Q: What is the target, and where does the binder sit on it?

A: It is a KaiC-domain protein from Methanocella, a member of the RecA superfamily of ATPases. The site is a mostly helical surface mixing charged and nonpolar side chains. Every structure and outcome here is a computed prediction of the interface, not a laboratory result.

Q: The target's sequence is: MGESKVESLFNNDDRPQAIEKGRLPTGIDILDRNISGGLPVGALVYFSADPKSMPEVFLYELSTPRKTYYITTHKSPRYIKRNMDELDFKCDNVEFIDLHHEYYNKLLSASSDRNVAAKKLVAYIIGWLDGLKKKKDRGFTIVFDSFSFFVELGIDIDTLKRLLDEVYEVINEKDSICYLMMVKGMHHESVENCLQYWCDVIFDIDIERKGDKIANKLALPKIRGMTPVTDYIKFKVTDRITIDTSRDIA

The starting design, a 65-residue minibinder, is: SGKNMFTEQELEEFRQIIQAVLDRAKANPDNEELWDEYETMADVYAAMLRENKQDERKARRRAAQ

Modelled complex:
């Protein structure tokens, strides 16, 4: 008697391919190994960084794996390119959007008050994001360096939600990732909690003092749909990020 | 709620500023910075209209319920 092929009916071979292929690497090898190869496609990432941890270097590393749209609010693209070059980061895959220049040199002086200028800036970047939906490009990274800028402009929560809704739509439609750089301790807890709740992933970058030395550490306390990485990964900022995979990190 | 993100006065004031920048760019056609400024402001204005149009659609949807 031949064995029936009923066994194939109970096999998990029919798993949705989108789940198995729905990850984009961060570009930091040890981190990617700890999160099953990368972040979920379409992830909105709250990048929470102690300013003393030199978070810009971490952002440069996160910009390496793919085409990256780097939105700068405090430093000119020329400054950032020079920093990347000095730290031996290639920026051939990076397209800069200089919101500092657009806001201070164009929109602020062309507005009846600062609240209107801030709303125009939000409309501008939403329009730019909408333009990305019309392009064929997929699987890219968006970096806001920094998203704290919009909070510091005094933009109301409803207007911030408009911006985040557009970001969500773009990264999900284009199978992409967005990092929102947020400076620790700069904002009211209610604002930080609100934004963290909306994001799929939280990167928590901090410092640790051991005698005369400062070490940087990273945790991922939130990854929607996955087990968080709550053990700190120690890393050093040198020419490039060097990650120390000690399990004894306290 | 039927409140648009931008008022008609805000739109009109910006139209006047855009026209002034366009006039300056035409008077200085080799000045790429003025043309870049004009293009940015035109893009912003289009985005402002789009946001208001979305607000109006939402208000109509609520009134129909």

The first round is E37Q. The binder's Glu37, in helix 2, only grazes the target's Lys106. Is predicted binding stronger or weaker?

A: Stronger, so this variant becomes the current lead. Gln37 just brushes the target's Asn105, Lys106, Ser109 and Ala110, and such light contacts do not explain the gain.

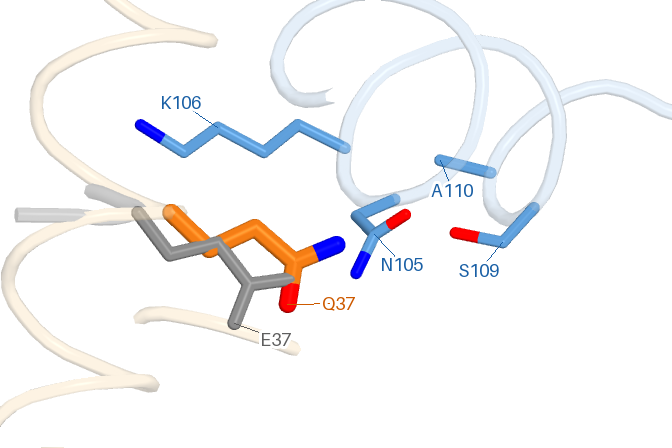
E37Q, with the old side chain gray, the new one orange, and target residues Asn105, Lys106, Ser109 and Ala110 blue. Only one of the repeated predictions is pictured each time, with dashes for its possible hydrogen bonds; the description keeps to bonds found in a majority of the models.

Q: The binder's Asp55, in helix 2, forms a salt bridge with the target's Arg162. Is D55K predicted to make a worse binder than the current lead?

A: Yes, far worse. Lys55 finds no lasting contact, and the binder's Met5 loses its packing against the target's Lys119, Val122 and Arg162. Reversing the charge probably turns attraction to the arginine into repulsion.

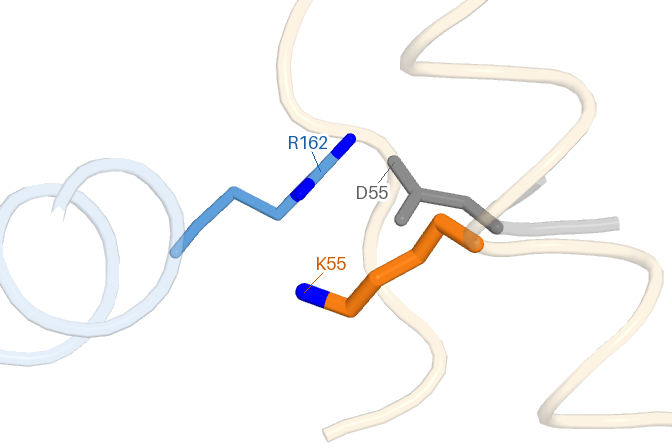
D55K beside the target's Arg162.

Q: D55P replaces that same bridging aspartate with proline. True or false: predicted binding falls short of the current lead's.

A: True, by a wide margin. Pro55 has no stable partner, and the binder shifts: its Met5 and Arg50 lose contacts while its Met41 meets the target's Ala110. Proline cannot form the salt bridge and, lacking a backbone amide hydrogen, may also distort the helix.

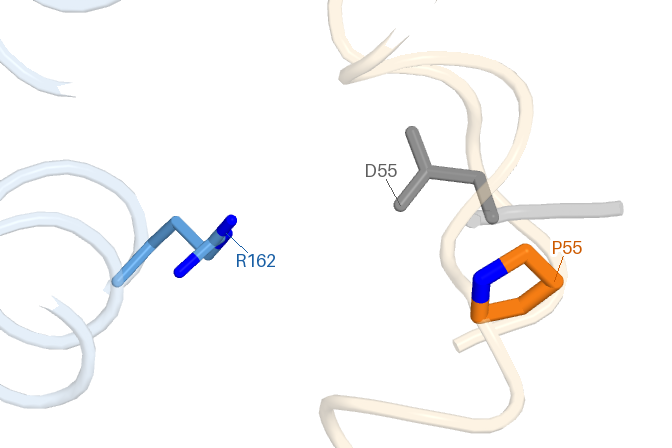
D55P beside the target's Arg162.

Q: The binder's Thr40, in helix 2, hydrogen-bonds to the target's Lys106 and rests against it and Tyr124. Is T40N tolerated without loss of predicted affinity?

A: Yes, it is about unchanged, and the current lead keeps threonine. Asn40 still lies against Lys106 but hydrogen-bonds to the target's Glu102, while the binder's Asp36 loses its salt bridge to Lys106. The gain and losses may roughly cancel.

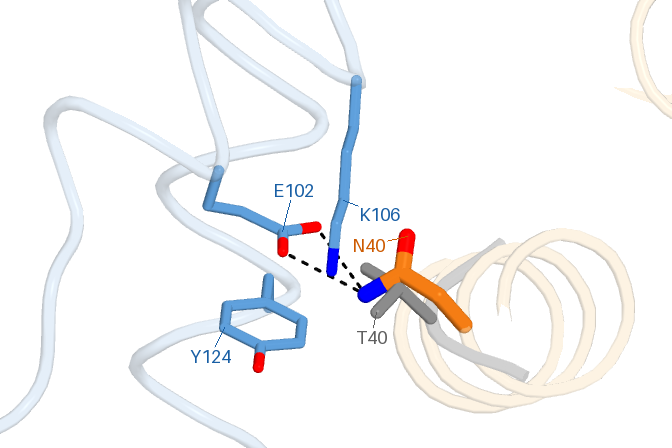
T40N with the target's Glu102, Lys106 and Tyr124.

Q: Phe6, in a binder loop, lies against the target's Lys119, Lys120 and Ala123. How does F6M alter recognition?

A: Predicted recognition worsens greatly, and the binder can no longer be placed reliably. Methionine is hydrophobic too, so the broad, rigid ring may be what suits the hydrocarbon stems of those lysines.

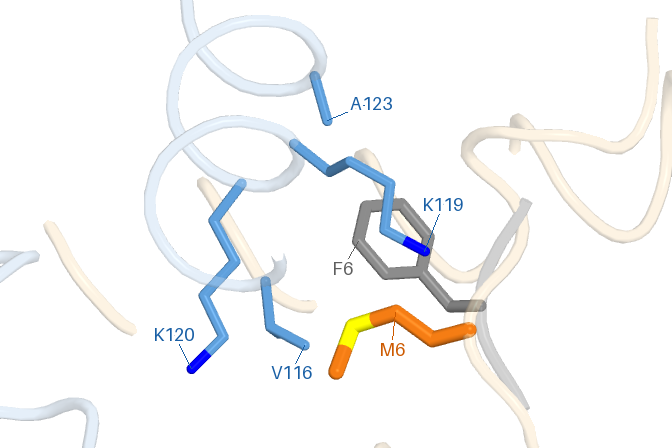
F6M laid onto the earlier design's pose, with the target's Val116, Lys119, Lys120 and Ala123.

Q: The binder's Val44, in helix 2, nestles among the target's Leu107, Lys120 and Tyr124. Is binding expected to be stronger or weaker with V44S?

A: Much weaker, with no trustworthy bound arrangement. Serine is smaller and polar, so it probably leaves a nonpolar hollow underfilled and puts a hydroxyl where partners are scarce.

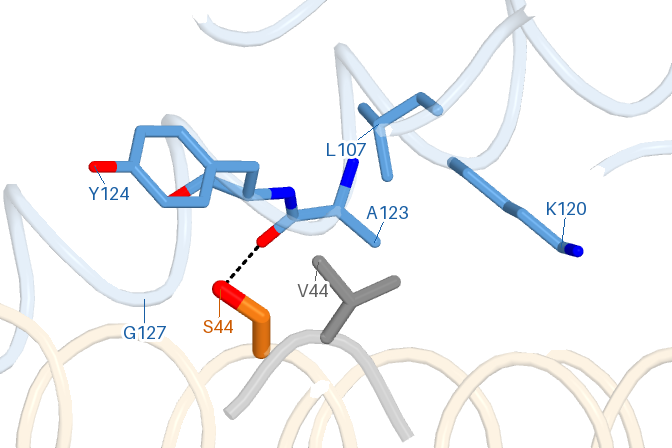
V44S with the target's Leu107, Lys120, Ala123, Tyr124 and Gly127.

Q: The binder's Arg50, in helix 2, leans on the target's Asp130. Does R50H make a worse binder than the current lead?

A: No, predicted binding is about the same, and the edit is not kept. His50 makes no consistent contact, while the binder's Met41 settles against the target's Ala110. Either the arginine adds little in this design, or that packing compensates.

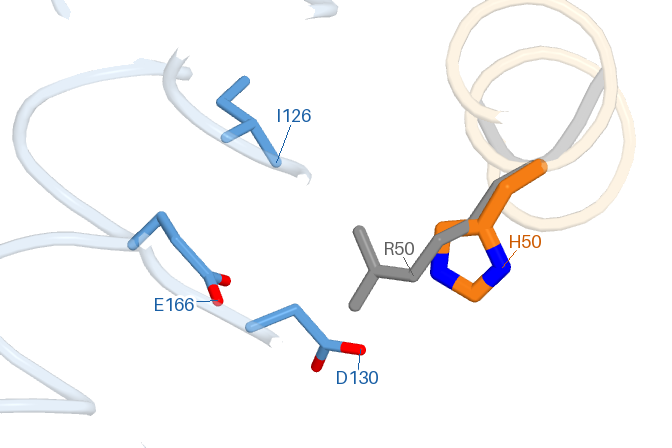
R50H with the target's Ile126, Asp130 and Glu166.

Q: The binder's Asp36, in helix 2, is salt-bridged to the target's Lys106. True or false: with D36Y, it no longer binds as well as the current lead.

A: True, it is predicted to bind less well. Tyr36 trades the bridge for a hydrogen bond to the target's Glu102, and the binder's Arg50 leaves the target's Asp130. Losing the charge may matter, though T40N breaks the same bridge without evident cost, so tyrosine's bulk could contribute.

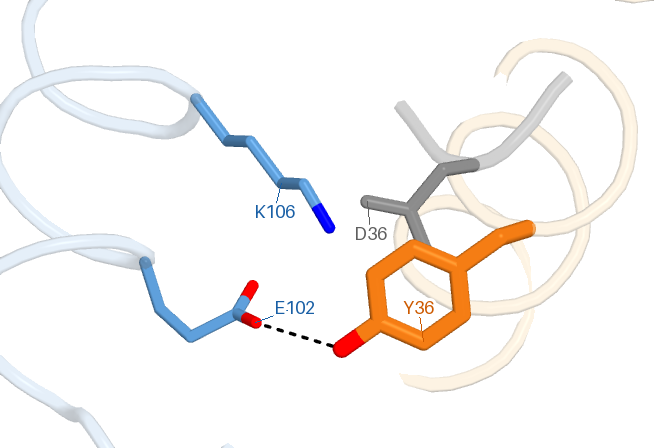
D36Y with the target's Glu102 and Lys106.

Q: F6E replaces the binder's loop phenylalanine, which covers the target's Lys119, Lys120 and Ala123. Is it tolerated without loss of affinity?

A: No, predicted affinity drops sharply, and the binder's placement becomes uncertain. Glutamate might seem a natural partner for lysines, but this result and F6M both suggest that the spot needs a ring's packing surface.

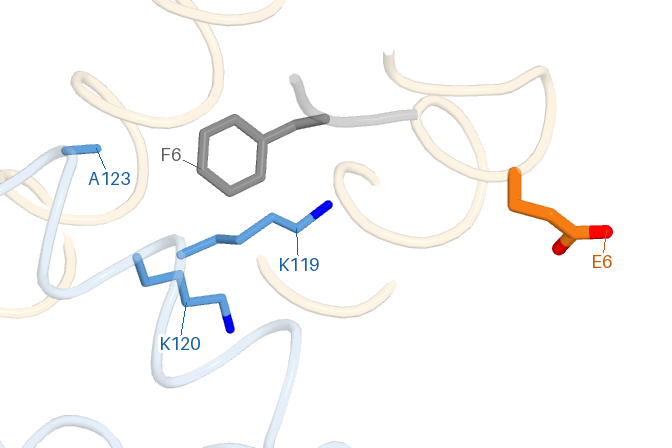
F6E laid onto the earlier design's pose, with the target's Lys119, Lys120 and Ala123.

Q: V44Y puts tyrosine where the binder's valine meets the target's Leu107, Lys120 and Tyr124. What happens to recognition?

A: It is predicted to be far worse. Tyr44 keeps Leu107 and Tyr124 and hydrogen-bonds to the target's Glu102, but gives up Lys120. The binder's Asp36 and Thr40 lose their polar links to the target's Lys106, and Thr40 comes off Tyr124. The ring probably crowds its neighbors; together with V44S, this points to a space for something compact and nonpolar.

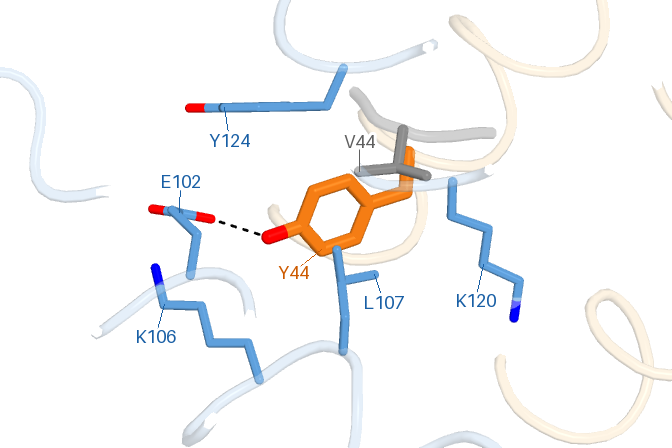
V44Y with the target's Glu102, Lys106, Leu107, Lys120 and Tyr124.

Q: The binder's Met48, in helix 2, rests on the target's Lys120. Which word fits predicted binding with M48L, stronger or weaker?

A: Weaker, and greatly so. No dependable pose emerges to show why. Leucine is similarly sized and nonpolar, but its branch may not fit where a slender, flexible methionine does.

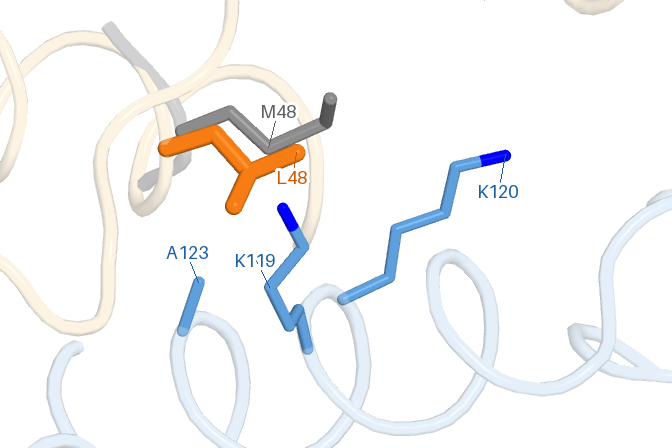
M48L laid onto the earlier design's pose, with the target's Lys119, Lys120 and Ala123.

Q: The binder's Asp43, in helix 2, hardly reaches the target's Tyr124. Is the D43M variant a worse binder than the current lead?

A: No, it is predicted to bind better, and D43M joins E37Q in the current lead. Met43 packs against Tyr124, although the binder's Val44 loses touch with the target's Leu107. A longer, nonpolar side chain likely covers the aromatic ring better than a short, charged one.

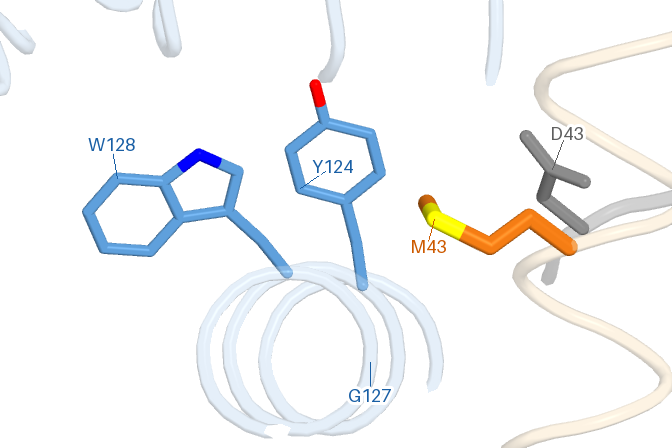
D43M with the target's Tyr124, Gly127 and Trp128.

Q: In the current lead, Met41 of helix 2 only skims the target's Lys106 and Ala110. True or false: M41Y lowers predicted binding.

A: False; it does about as well, and methionine stays. Tyr41 hydrogen-bonds to the backbone of the target's Lys106 and presses against that residue, Leu107 and Ala110. Why these added contacts bring no gain is unclear.

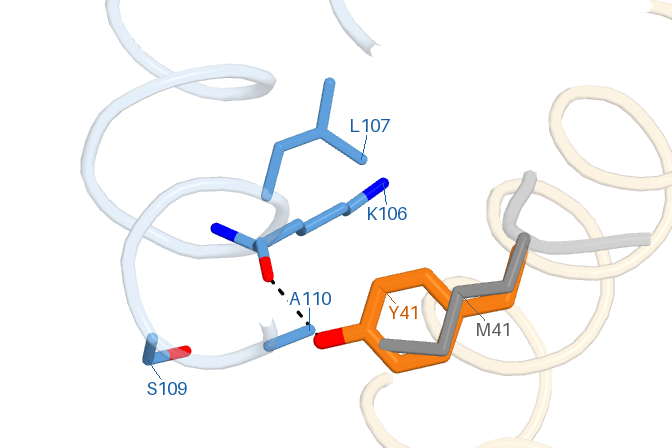
M41Y with the target's Lys106, Leu107, Ser109 and Ala110.

Q: The binder's Glu10, in helix 1, touches the target's Val116 and forms a salt bridge with its Lys119. Does affinity survive E10F?

A: No, the predicted loss is large, and no bound position stands out as reliable. Phenylalanine could in principle pack against valine, but it cannot pair with lysine's charge and may be too bulky here.

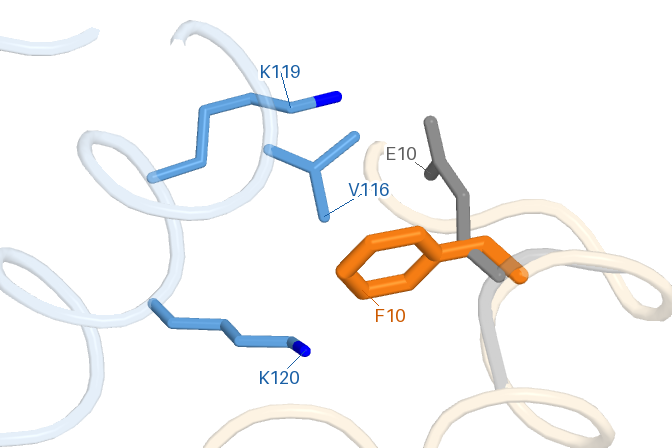
E10F laid onto the earlier design's pose, with the target's Val116, Lys119 and Lys120.

Q: The binder's Glu51, in helix 2, lies against the target's Ile126 and is salt-bridged to its Arg162. How does E51I change recognition?

A: Predicted recognition improves, and the edit enters the current lead. Ile51 packs against the target's Ala123 and Ile126, and the binder's Met5 reaches the target's Thr159. The binder's Phe6 loses Ala123, and its Asp36 and Lys58 sit near like charges, the target's Glu102 and Arg162 respectively. Better nonpolar packing apparently outweighs these changes and the lost bridge.

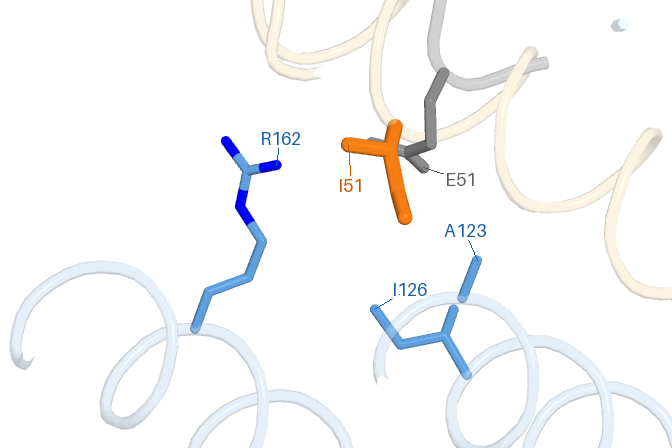
E51I with the target's Ala123, Ile126 and Arg162.

Q: The binder's Arg50 now forms salt bridges with the target's Asp130 and Glu166. Is predicted binding stronger or weaker with R50K?

A: Neither; it is about equal, so arginine remains. Lys50 keeps only the bridge to Asp130, and the binder's Gln37 settles onto the target's Lys106. As with R50H, the exact contacts at this position seem to matter little.

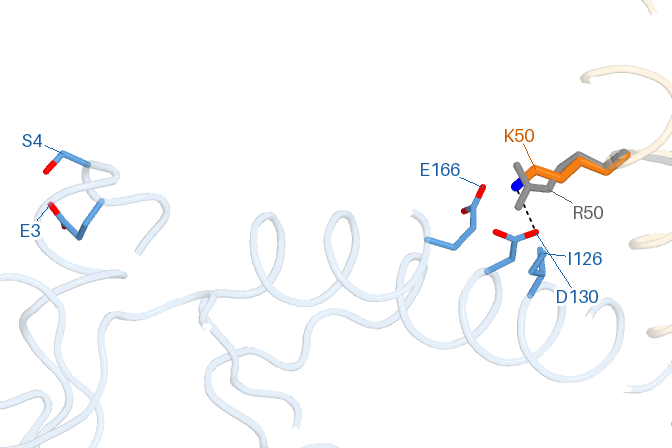
R50K with target residues including Ile126, Asp130 and Glu166.

Q: The binder's Asp55 still pairs with the target's Arg162. Does D55N make a worse binder than the current lead?

A: Yes, predicted binding is worse. Asn55 makes only glancing contact with Arg162, though the binder's Gln54 gains a hydrogen bond to it. Asparagine keeps aspartate's approximate shape without its charge, so this edit, D55K and D55P together suggest that the negative charge matters.

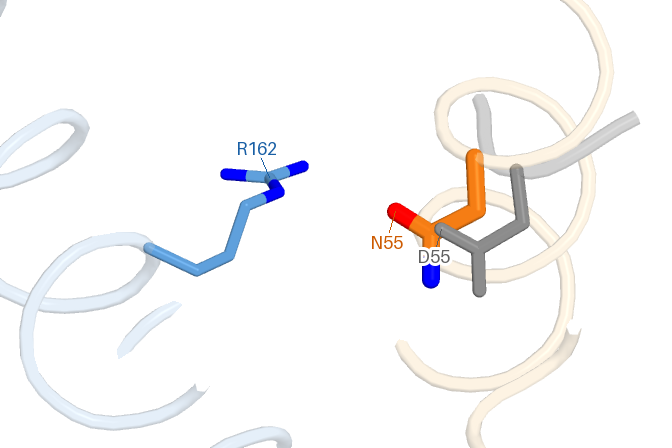
D55N beside the target's Arg162.

Q: Which design comes out best overall?

A: The one carrying E37Q+D43M+E51I. It is predicted to bind far better than the start, with a confidently modelled interface. Its sequence is: SGKNMFTEQELEEFRQIIQAVLDRAKANPDNEELWDQYETMAMVYAAMLRINKQDERKARRRAAQ

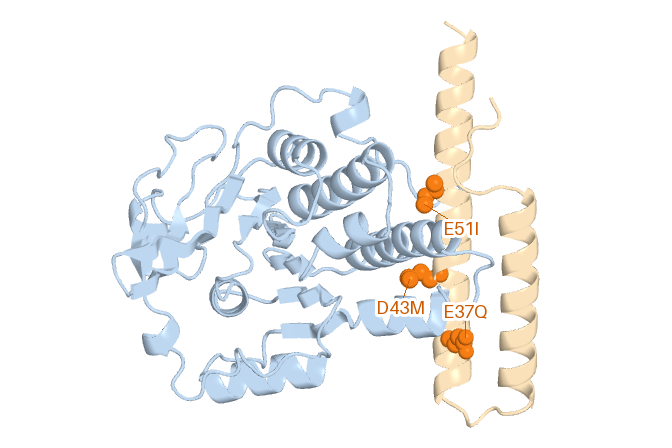
The whole final complex, with the target pale blue, the binder pale orange, and the side chains changed by E37Q+D43M+E51I as orange spheres.

Q: What does this target want from a binder?

A: The predictions favor well-fitted nonpolar side chains along the binder's helix 2: methionine at 43 and compact valine at 44 against the target's Tyr124, flexible methionine at 48 on its Lys120, and isoleucine at 51 on its Ala123 and Ile126. In the binder's loop, they favor the ring of Phe6 across the target's Lys119 and Lys120.

Around that core, they favor acidic residues at binder positions 10, 36 and 55, facing the target's Lys119, Lys106 and Arg162 respectively, but neutral glutamine over glutamate at 37. Binder positions 40, 41 and 50 accept the alternatives tried, without benefit.

The predictions argue against removing the ring at 6, putting a polar or bulky residue at 44, using leucine at 48, swapping the acids at 10 or 36 for aromatics, or giving up the negative charge at 55.